Nanobody variants at the surface of the transglycosylase RlpA

The starting design is a 125-residue nanobody that lies against the endolytic peptidoglycan transglycosylase RlpA, using its framework as well as all three CDR loops. Structures and rankings alike are computed predictions, with no experiment behind them.

Target sequence: MRSPAPPLALLLVGLALAGCASSRSGHECGRASWYGLDGNRTANGEIANSRGMTAAHPSLPFGTKMRVKNMDNGRTVTVRINDRGPFAKGRVVDVTEAAAMRLGFRDAGVARVCLARS

Starting design: AVQLQASGGGFVQPGGSLRLSCAASGFTFSSSNMGWFRQAPGKEREFVSAIDGSDGSTIYADSVKGRFTISRDNSKNTVYLQMNSLRAEDTATYYCAAAVPDRAPKGARPVAYYWGQGTQVTVSS

Modelled complex:
């Protein structure tokens, strides 16, 4: 197989996904990002609020509370699922700007996280 | 203003096929991830499929793998969902959605989500 090219050209996203997809104890791990489209309607019908503690998840029931842990710094927050997404391979959750600030990744834009039901 | 117009729904017998289209405007389509979601009566909106804007990679819900194919045409600002081998459980309103890179200053907000109007798919004998 092509040993040297994938780490450089593809980043670690694909390989990290395989590792994160096998998370233990029912935790879902992957990349998180944030969004702050205030005023737009979310998938559950709420008005998006970037200062709230909410998140988009592809499939969890709306109203589910999730503990999000930033695996790079150990910080955690609890968010409520009120939207659908993300739409990208390897991304498991998108949080509000306020949640990203508490998790310490707002400026970086992306963090490696693990999710657990709260 | 962002607009997402889904079309191509209709009535079809089990085992049949439909092709949905979603025409997009008001944002840079070629850099945006596009997706399809569906909502059956009395149920929450659920993920169906998505296609990445940067590399064209695709994701499918387990319930539709092997039957549905998502594709995009950047020259027409349109995303498609080819639905084959349809079943009664596929009956739902299908929504097109966009995850658009935010134009905010550096380090601010990587995406914004937009939802379109739905198109009805009914699978019934």
């Amino acid at each position: 197989m092509r040993s040297p090219a994938p780490p450089l050209a593809l980043l670690l996203v694909g390989l990290a996904l395989a590792g994160c997809a096998s998370s233990r104890s029912g935790h879902e791990c992957g990349r998180a990002s944030w969004y702050g489209l205030d005023g737009n309607r979310t998938a559950n019908g709420e008005i998006a609020n970037s200062r709230g503690m909410t998140a988009a998840h592809p499939s969890l029931p709306f109203g589910t509370k999730m503990r999000v842990k930033n695996m790079d710094n150990g910080r955690t927050v609890t968010v409520r699922i009120n939207d659908r997404g993300p739409f990208a391979k390897g991304r498991v959750v998108d949080v509000t700007e306020a949640a990203a600030m508490r998790l310490g990744f707002r400026d970086a834009g992306v963090a490696r996280v693990c999710l657990a039901r709260s | 203003a962002v607009q997402l117009q889904a079309s191509g729904g209709g009535f079809v017998q089990p085992g049949g096929s439909l092709r949905l289209s979603c025409a997009a405007s008001g944002f840079t389509f070629s850099s945006s991830n596009m997706g399809w979601f569906r909502q059956a009566p009395g149920k929450e909106r659920e993920f169906v499929s998505a296609i990445d804007g940067s590399d064209g990679s695709t994701i499918y819900a387990d319930s539709v793998k092997g039957r549905f194919t998502i594709s995009r045409d950047n020259s027409k600002n349109t995303v498609y969902l080819q639905m084959n081998s349809l079943r009664a459980e596929d009956t739902a309103t299908y929504y097109c959605a966009a995850a658009v890179p935010d134009r905010a200053p550096k380090g601010a907000r990587p995406v914004a989500y937009y939802w379109g109007q739905g198109t009805q798919v009914t699978v019934s004998s």

Numbering is sequential along each chain, not by an antibody scheme. Binder residues N33, F37, A50, A97 and A99 gather around target F87, while I59 rests on target A88 and K89. In the framework, E44 forms a salt bridge with target R84, and W115 hydrogen-bonds to target D83. In CDR3, Y113 hydrogen-bonds to target D94, Y114 lies against target L37 and N40, and A108 and P110 meet target W34. Each candidate mutates the template, meaning the best design so far, and is compared with it.

Candidate 1 changes D to Y at position 102 and P to G at position 110, both in CDR3, and ranks far higher. The aspartate has no stable partner, whereas the tyrosine lays its ring against target W34 and L37. Glycine gives up most of the proline's contact with W34, but the backbones of binder R109 and V111 now hydrogen-bond to that residue, perhaps because the loop bends more freely. Neither mutation can be credited alone, and both enter the template.

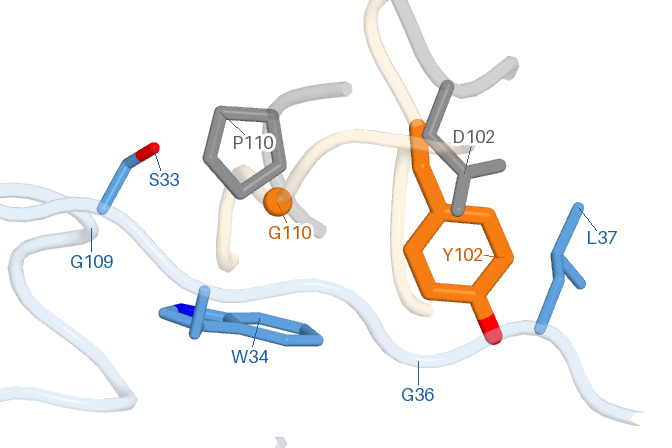
D to Y at position 102 and P to G at position 110 near target W34 and L37, with old side chains gray, new ones orange and target residues blue. In every panel, a dashed line is a polar contact in that particular model; only those that persist from model to model count as bonds in the text.

Candidate 2, G to I at position 35 in CDR1, ranks far lower. The glycine just grazes target F87, and the variant yields no reliable placement. A branched side chain may take up room that the target's ring needs.

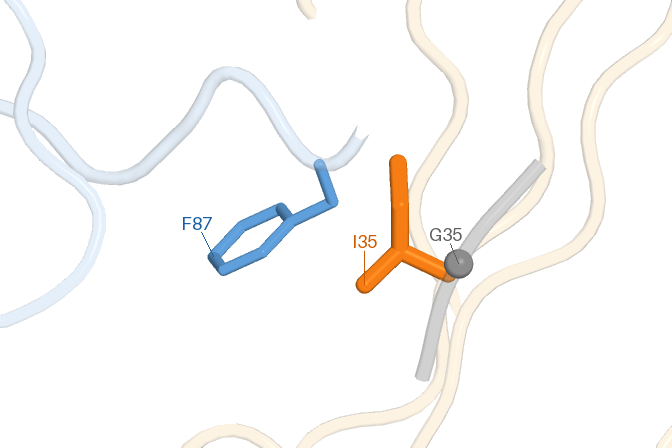
G to I at position 35, beside target F87.

With G to W at position 110, candidate 3 ranks lower. The tryptophan makes fuller contact with target W34, but binder Y102 leaves target W34 and L37, and binder R109 loses its backbone hydrogen bond. Bulk here seems to cost the loop more than it adds.

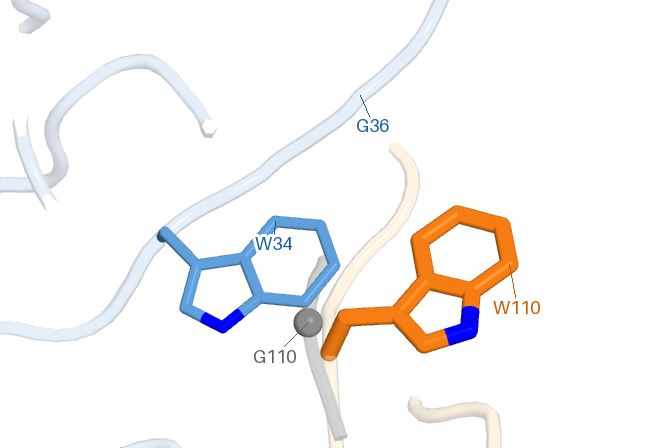
G to W at position 110, with target W34 and G36.

Candidate 4 carries K to S at position 106 in CDR3 and ranks higher, becoming the template. The lysine holds no lasting contact, while the serine brushes target R106 and binder A108 regains its starting contact with target W34. Removing a positive charge near an arginine plausibly lets the loop settle closer.

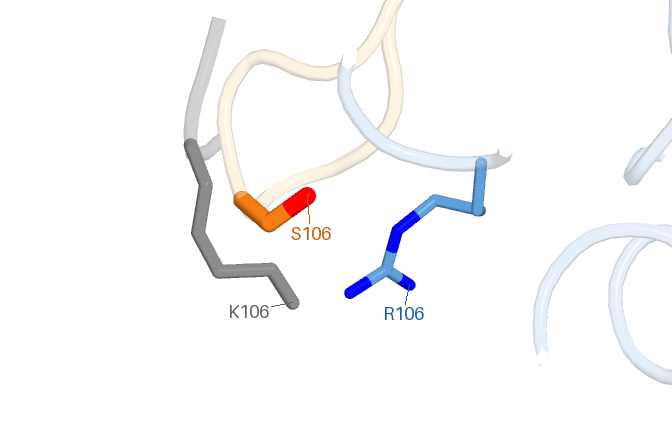
K to S at binder position 106, next to target R106.

Candidate 5 pairs G to E at position 35 with I to T at position 59, and it ranks far lower. No dependable pose emerges, so the new contacts are unknown. Glutamate could crowd target F87, and threonine offers target A88 and K89 less nonpolar surface than isoleucine does.

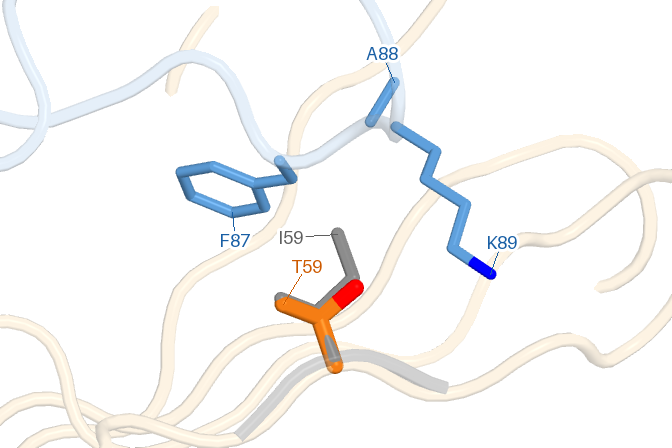
I to T at position 59, overlaid on the template's pose with target F87, A88 and K89.

G to K at position 35 and A to R at position 108 put candidate 6 far lower in rank, again without a trustworthy pose. The alanine rests on target W34 and R106, where an arginine might meet repulsion. However, nonpolar, acidic and basic replacements for binder G35 all accompany the same failure, which suggests a lack of space there.

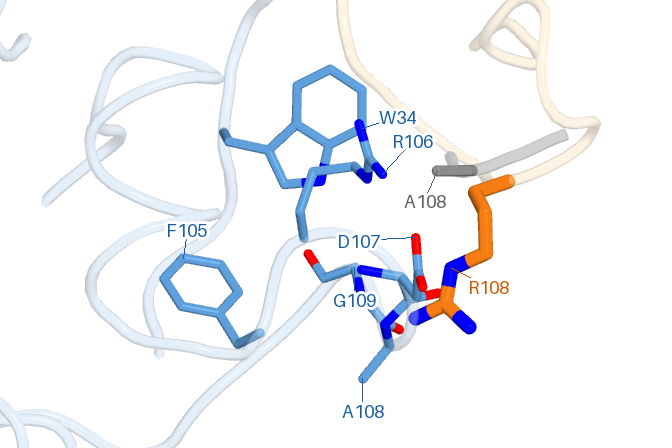
A to R at binder position 108, overlaid on the template's pose with target W34 and R106.

Candidate 7, with M to I at position 34 and A to M at position 99, ranks higher. Binder residue 34 in CDR1 stays at the fringe of target F87. In CDR3, the alanine reaches only F87, but the longer, flexible methionine also covers target P86. Binder N33 recovers its hydrogen bond to the F87 backbone, and binder A104 meets target W34. The added nonpolar contact is a likely contributor, though it is not tested alone. Both mutations are carried forward.

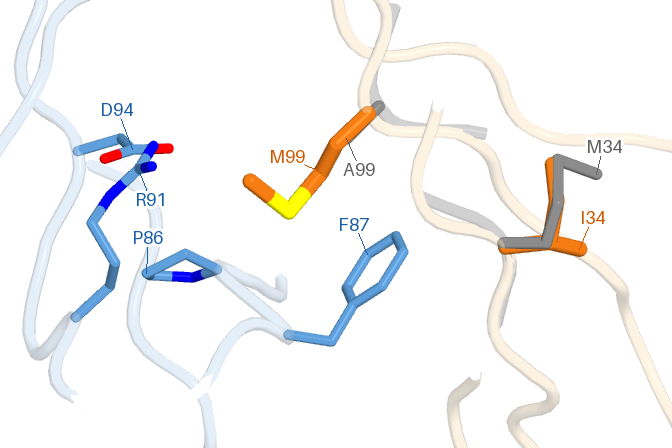
A to M at position 99 and M to I at position 34, around target P86 and F87.

Candidate 8 combines I to Y at position 34 with Y to N at position 114 and ranks far lower. Residue 34 still hardly reaches the target. The asparagine hydrogen-bonds to target N40 but gives up the ring's packing against target L37 and N40, which may be a poor exchange.

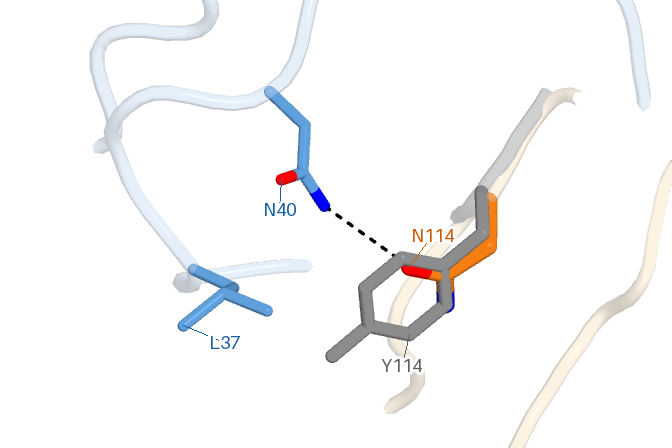
Y to N at position 114, with target L37 and N40.

In candidate 9, M to E at position 99 and Y to L at position 102 give a far lower rank. The glutamate forms a salt bridge with target R91, but it leaves target P86 and sits near the like charge of target D94. The leucine keeps only target G36, losing W34 and L37. Repulsion and lost packing probably outweigh the new ion pair.

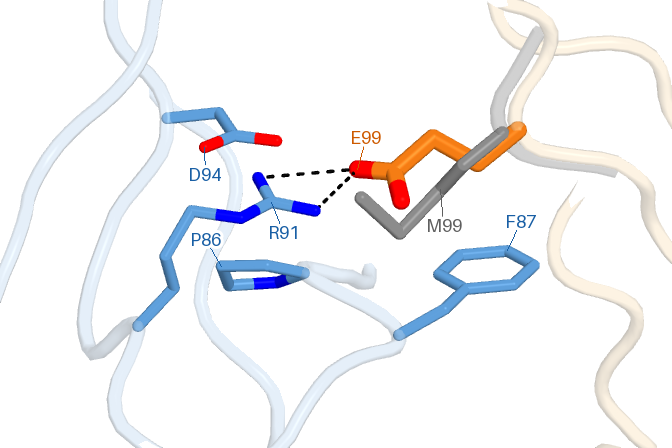
M to E at position 99, among target P86, F87, R91 and D94.

Candidate 10 has a single CDR3 mutation, A to Y at position 98, and ranks far lower. Neither residue does more than skim target F87, yet the pose shifts, parting binder A50 from F87 and binder I59 from target A88. The large ring may disturb the nanobody's own packing.

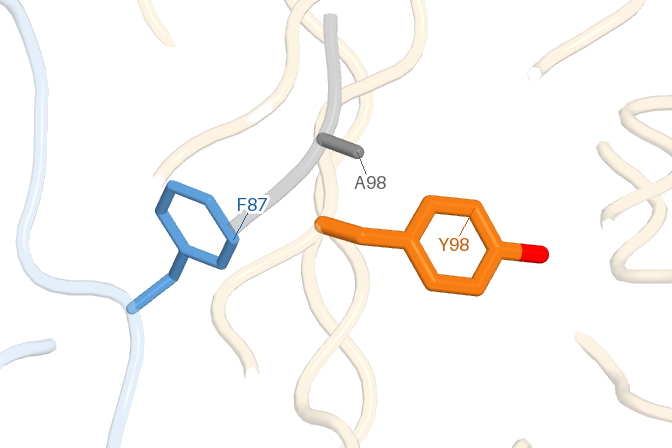
A to Y at position 98, near target F87.

Changing Y to F at position 102 and G to E at position 110 leaves candidate 11 ranked far lower. Although aromatic, the phenylalanine keeps none of the tyrosine's stable contacts. The glutamate leans on target W34, and binder R109 loses its backbone bond there. Tryptophan at 110 produces a similar pattern, so the missing hydroxyl need not be the cause.

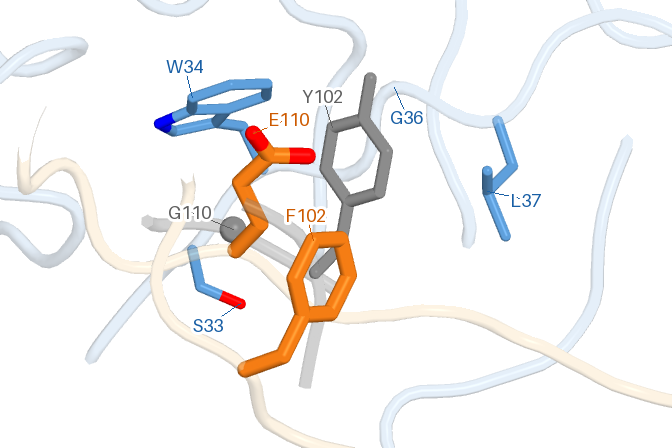
Y to F at position 102 and G to E at position 110, with target S33, W34, G36 and L37.

Candidate 12 introduces Y to Q at position 102 and Y to P at position 114, and ranks far lower. Two well-seated rings give way to glancing contacts with target G36 and L37. Binder Y113 also loses its backbone hydrogen bond to target N40, possibly because the adjacent proline constrains the chain.

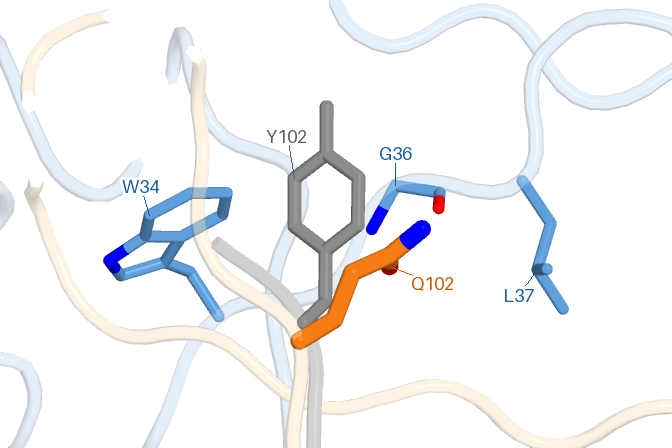
Y to Q at position 102, facing target W34, G36 and L37.

With I to W at position 34 and A to V at position 98, candidate 13 ranks lower. Both positions remain marginal to target F87, but binder N33 no longer hydrogen-bonds to its backbone. The larger side chains may act indirectly by displacing CDR1.

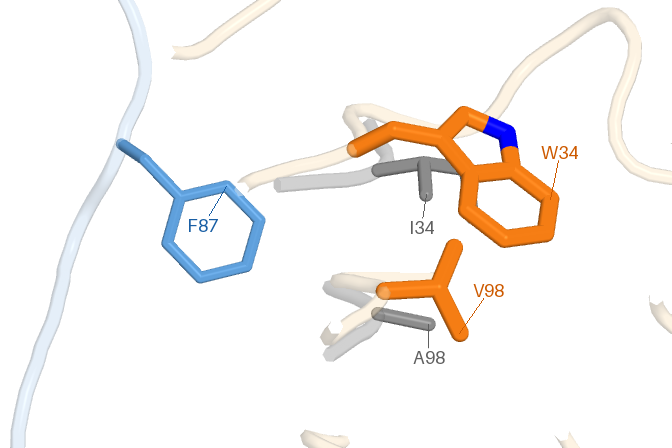
I to W at position 34 and A to V at position 98, near target F87.

Candidate 14, S to Q at position 57 in CDR2, ranks about level with the template and is not kept. The serine scarcely reaches target K89, whereas the glutamine lies against it and forms a hydrogen bond. These added contacts do not explain the unchanged rank.

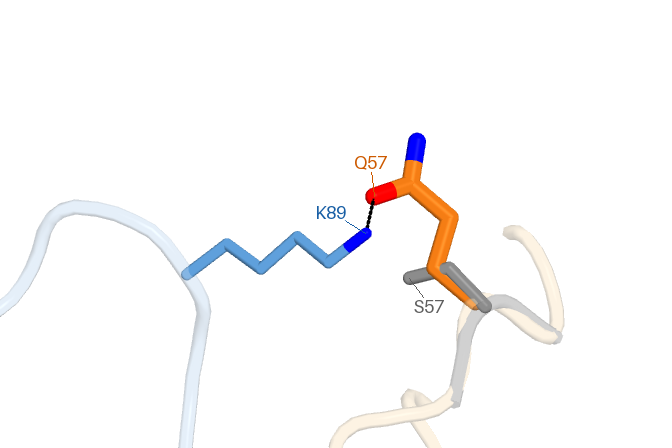
S to Q at position 57, beside target K89.

Candidate 15 changes Y to A at position 102 and Y to V at position 113, ranking far lower. The alanine loses target W34, G36 and L37. The valine loses the packing against target A56 and G85 and has no hydroxyl to offer target D94. Either loss could account for the drop.

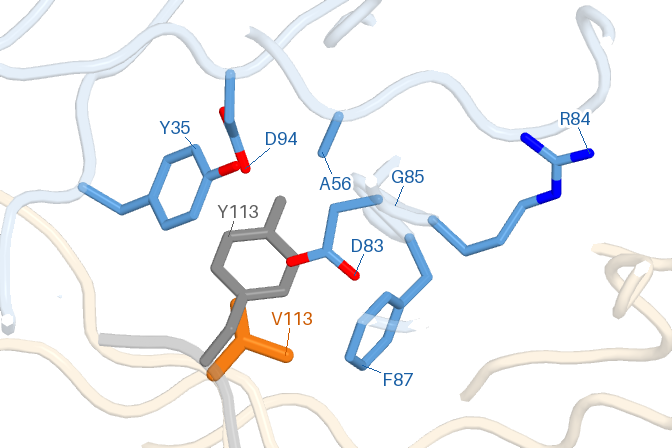
Y to V at position 113, with target A56, G85 and D94.

S to T at position 106 and Y to F at position 114 leave candidate 16 ranked about the same, and the template stands. Threonine, like serine, only brushes target R106. Phenylalanine preserves the packing against target L37 and N40, suggesting that the ring matters more than the hydroxyl at 114.

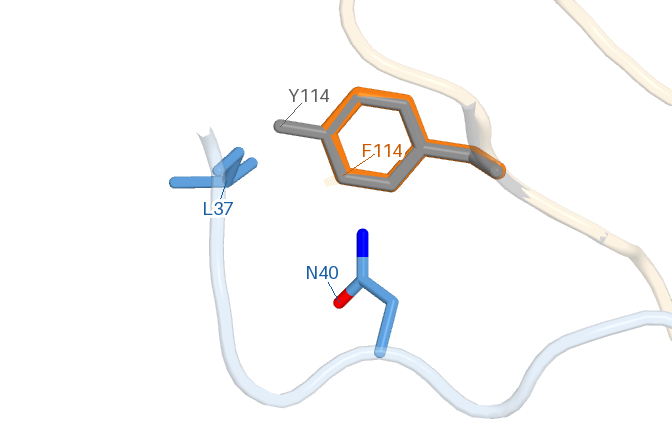
Y to F at position 114, with target L37 and N40.

The best design overall is candidate 7, which carries I34, M99, Y102, S106 and G110. It ranks far higher than the starting design, and its interface is predicted with confidence.

Final design: AVQLQASGGGFVQPGGSLRLSCAASGFTFSSSNIGWFRQAPGKEREFVSAIDGSDGSTIYADSVKGRFTISRDNSKNTVYLQMNSLRAEDTATYYCAAMVPYRAPSGARGVAYYWGQGTQVTVSS

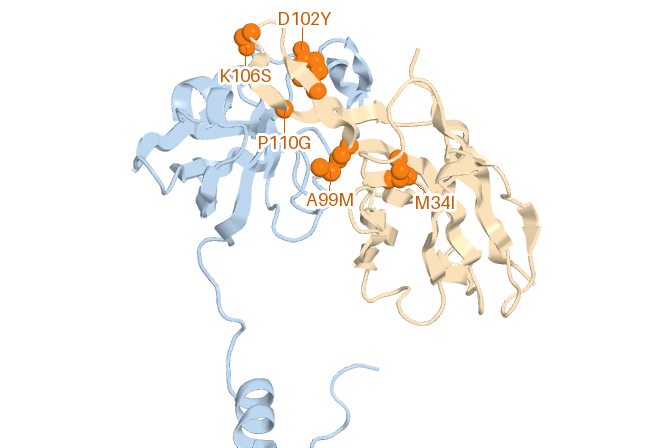
The whole final complex, with the target pale blue, the binder pale orange and side chains that differ from the start as orange spheres.

The predictions favor a binder that surrounds target F87 with mostly nonpolar side chains while leaving it room: glycine at 35, alanine at 98, and methionine at 99 extending to target P86. Near target W34, they favor tyrosine at 102 together with glycine at 110, backbone hydrogen bonds from binder 109 and 111, and a small neutral residue at 106. Tyrosine at 113 suits target D94, and an aromatic ring at 114 suits target L37 and N40. Framework residues F37, E44, R45 and W115 hold the region around target R84, though no candidate varies them.

The predictions disfavor larger residues at 35, bulk at 98 or 110 and, less certainly because they appear only in paired mutations, large aromatics at 34, an acid at 99 and removal of the rings at 102, 113 or 114. An extra hydrogen bond or salt bridge is not enough on its own to raise predicted binding, particularly when existing packing is lost.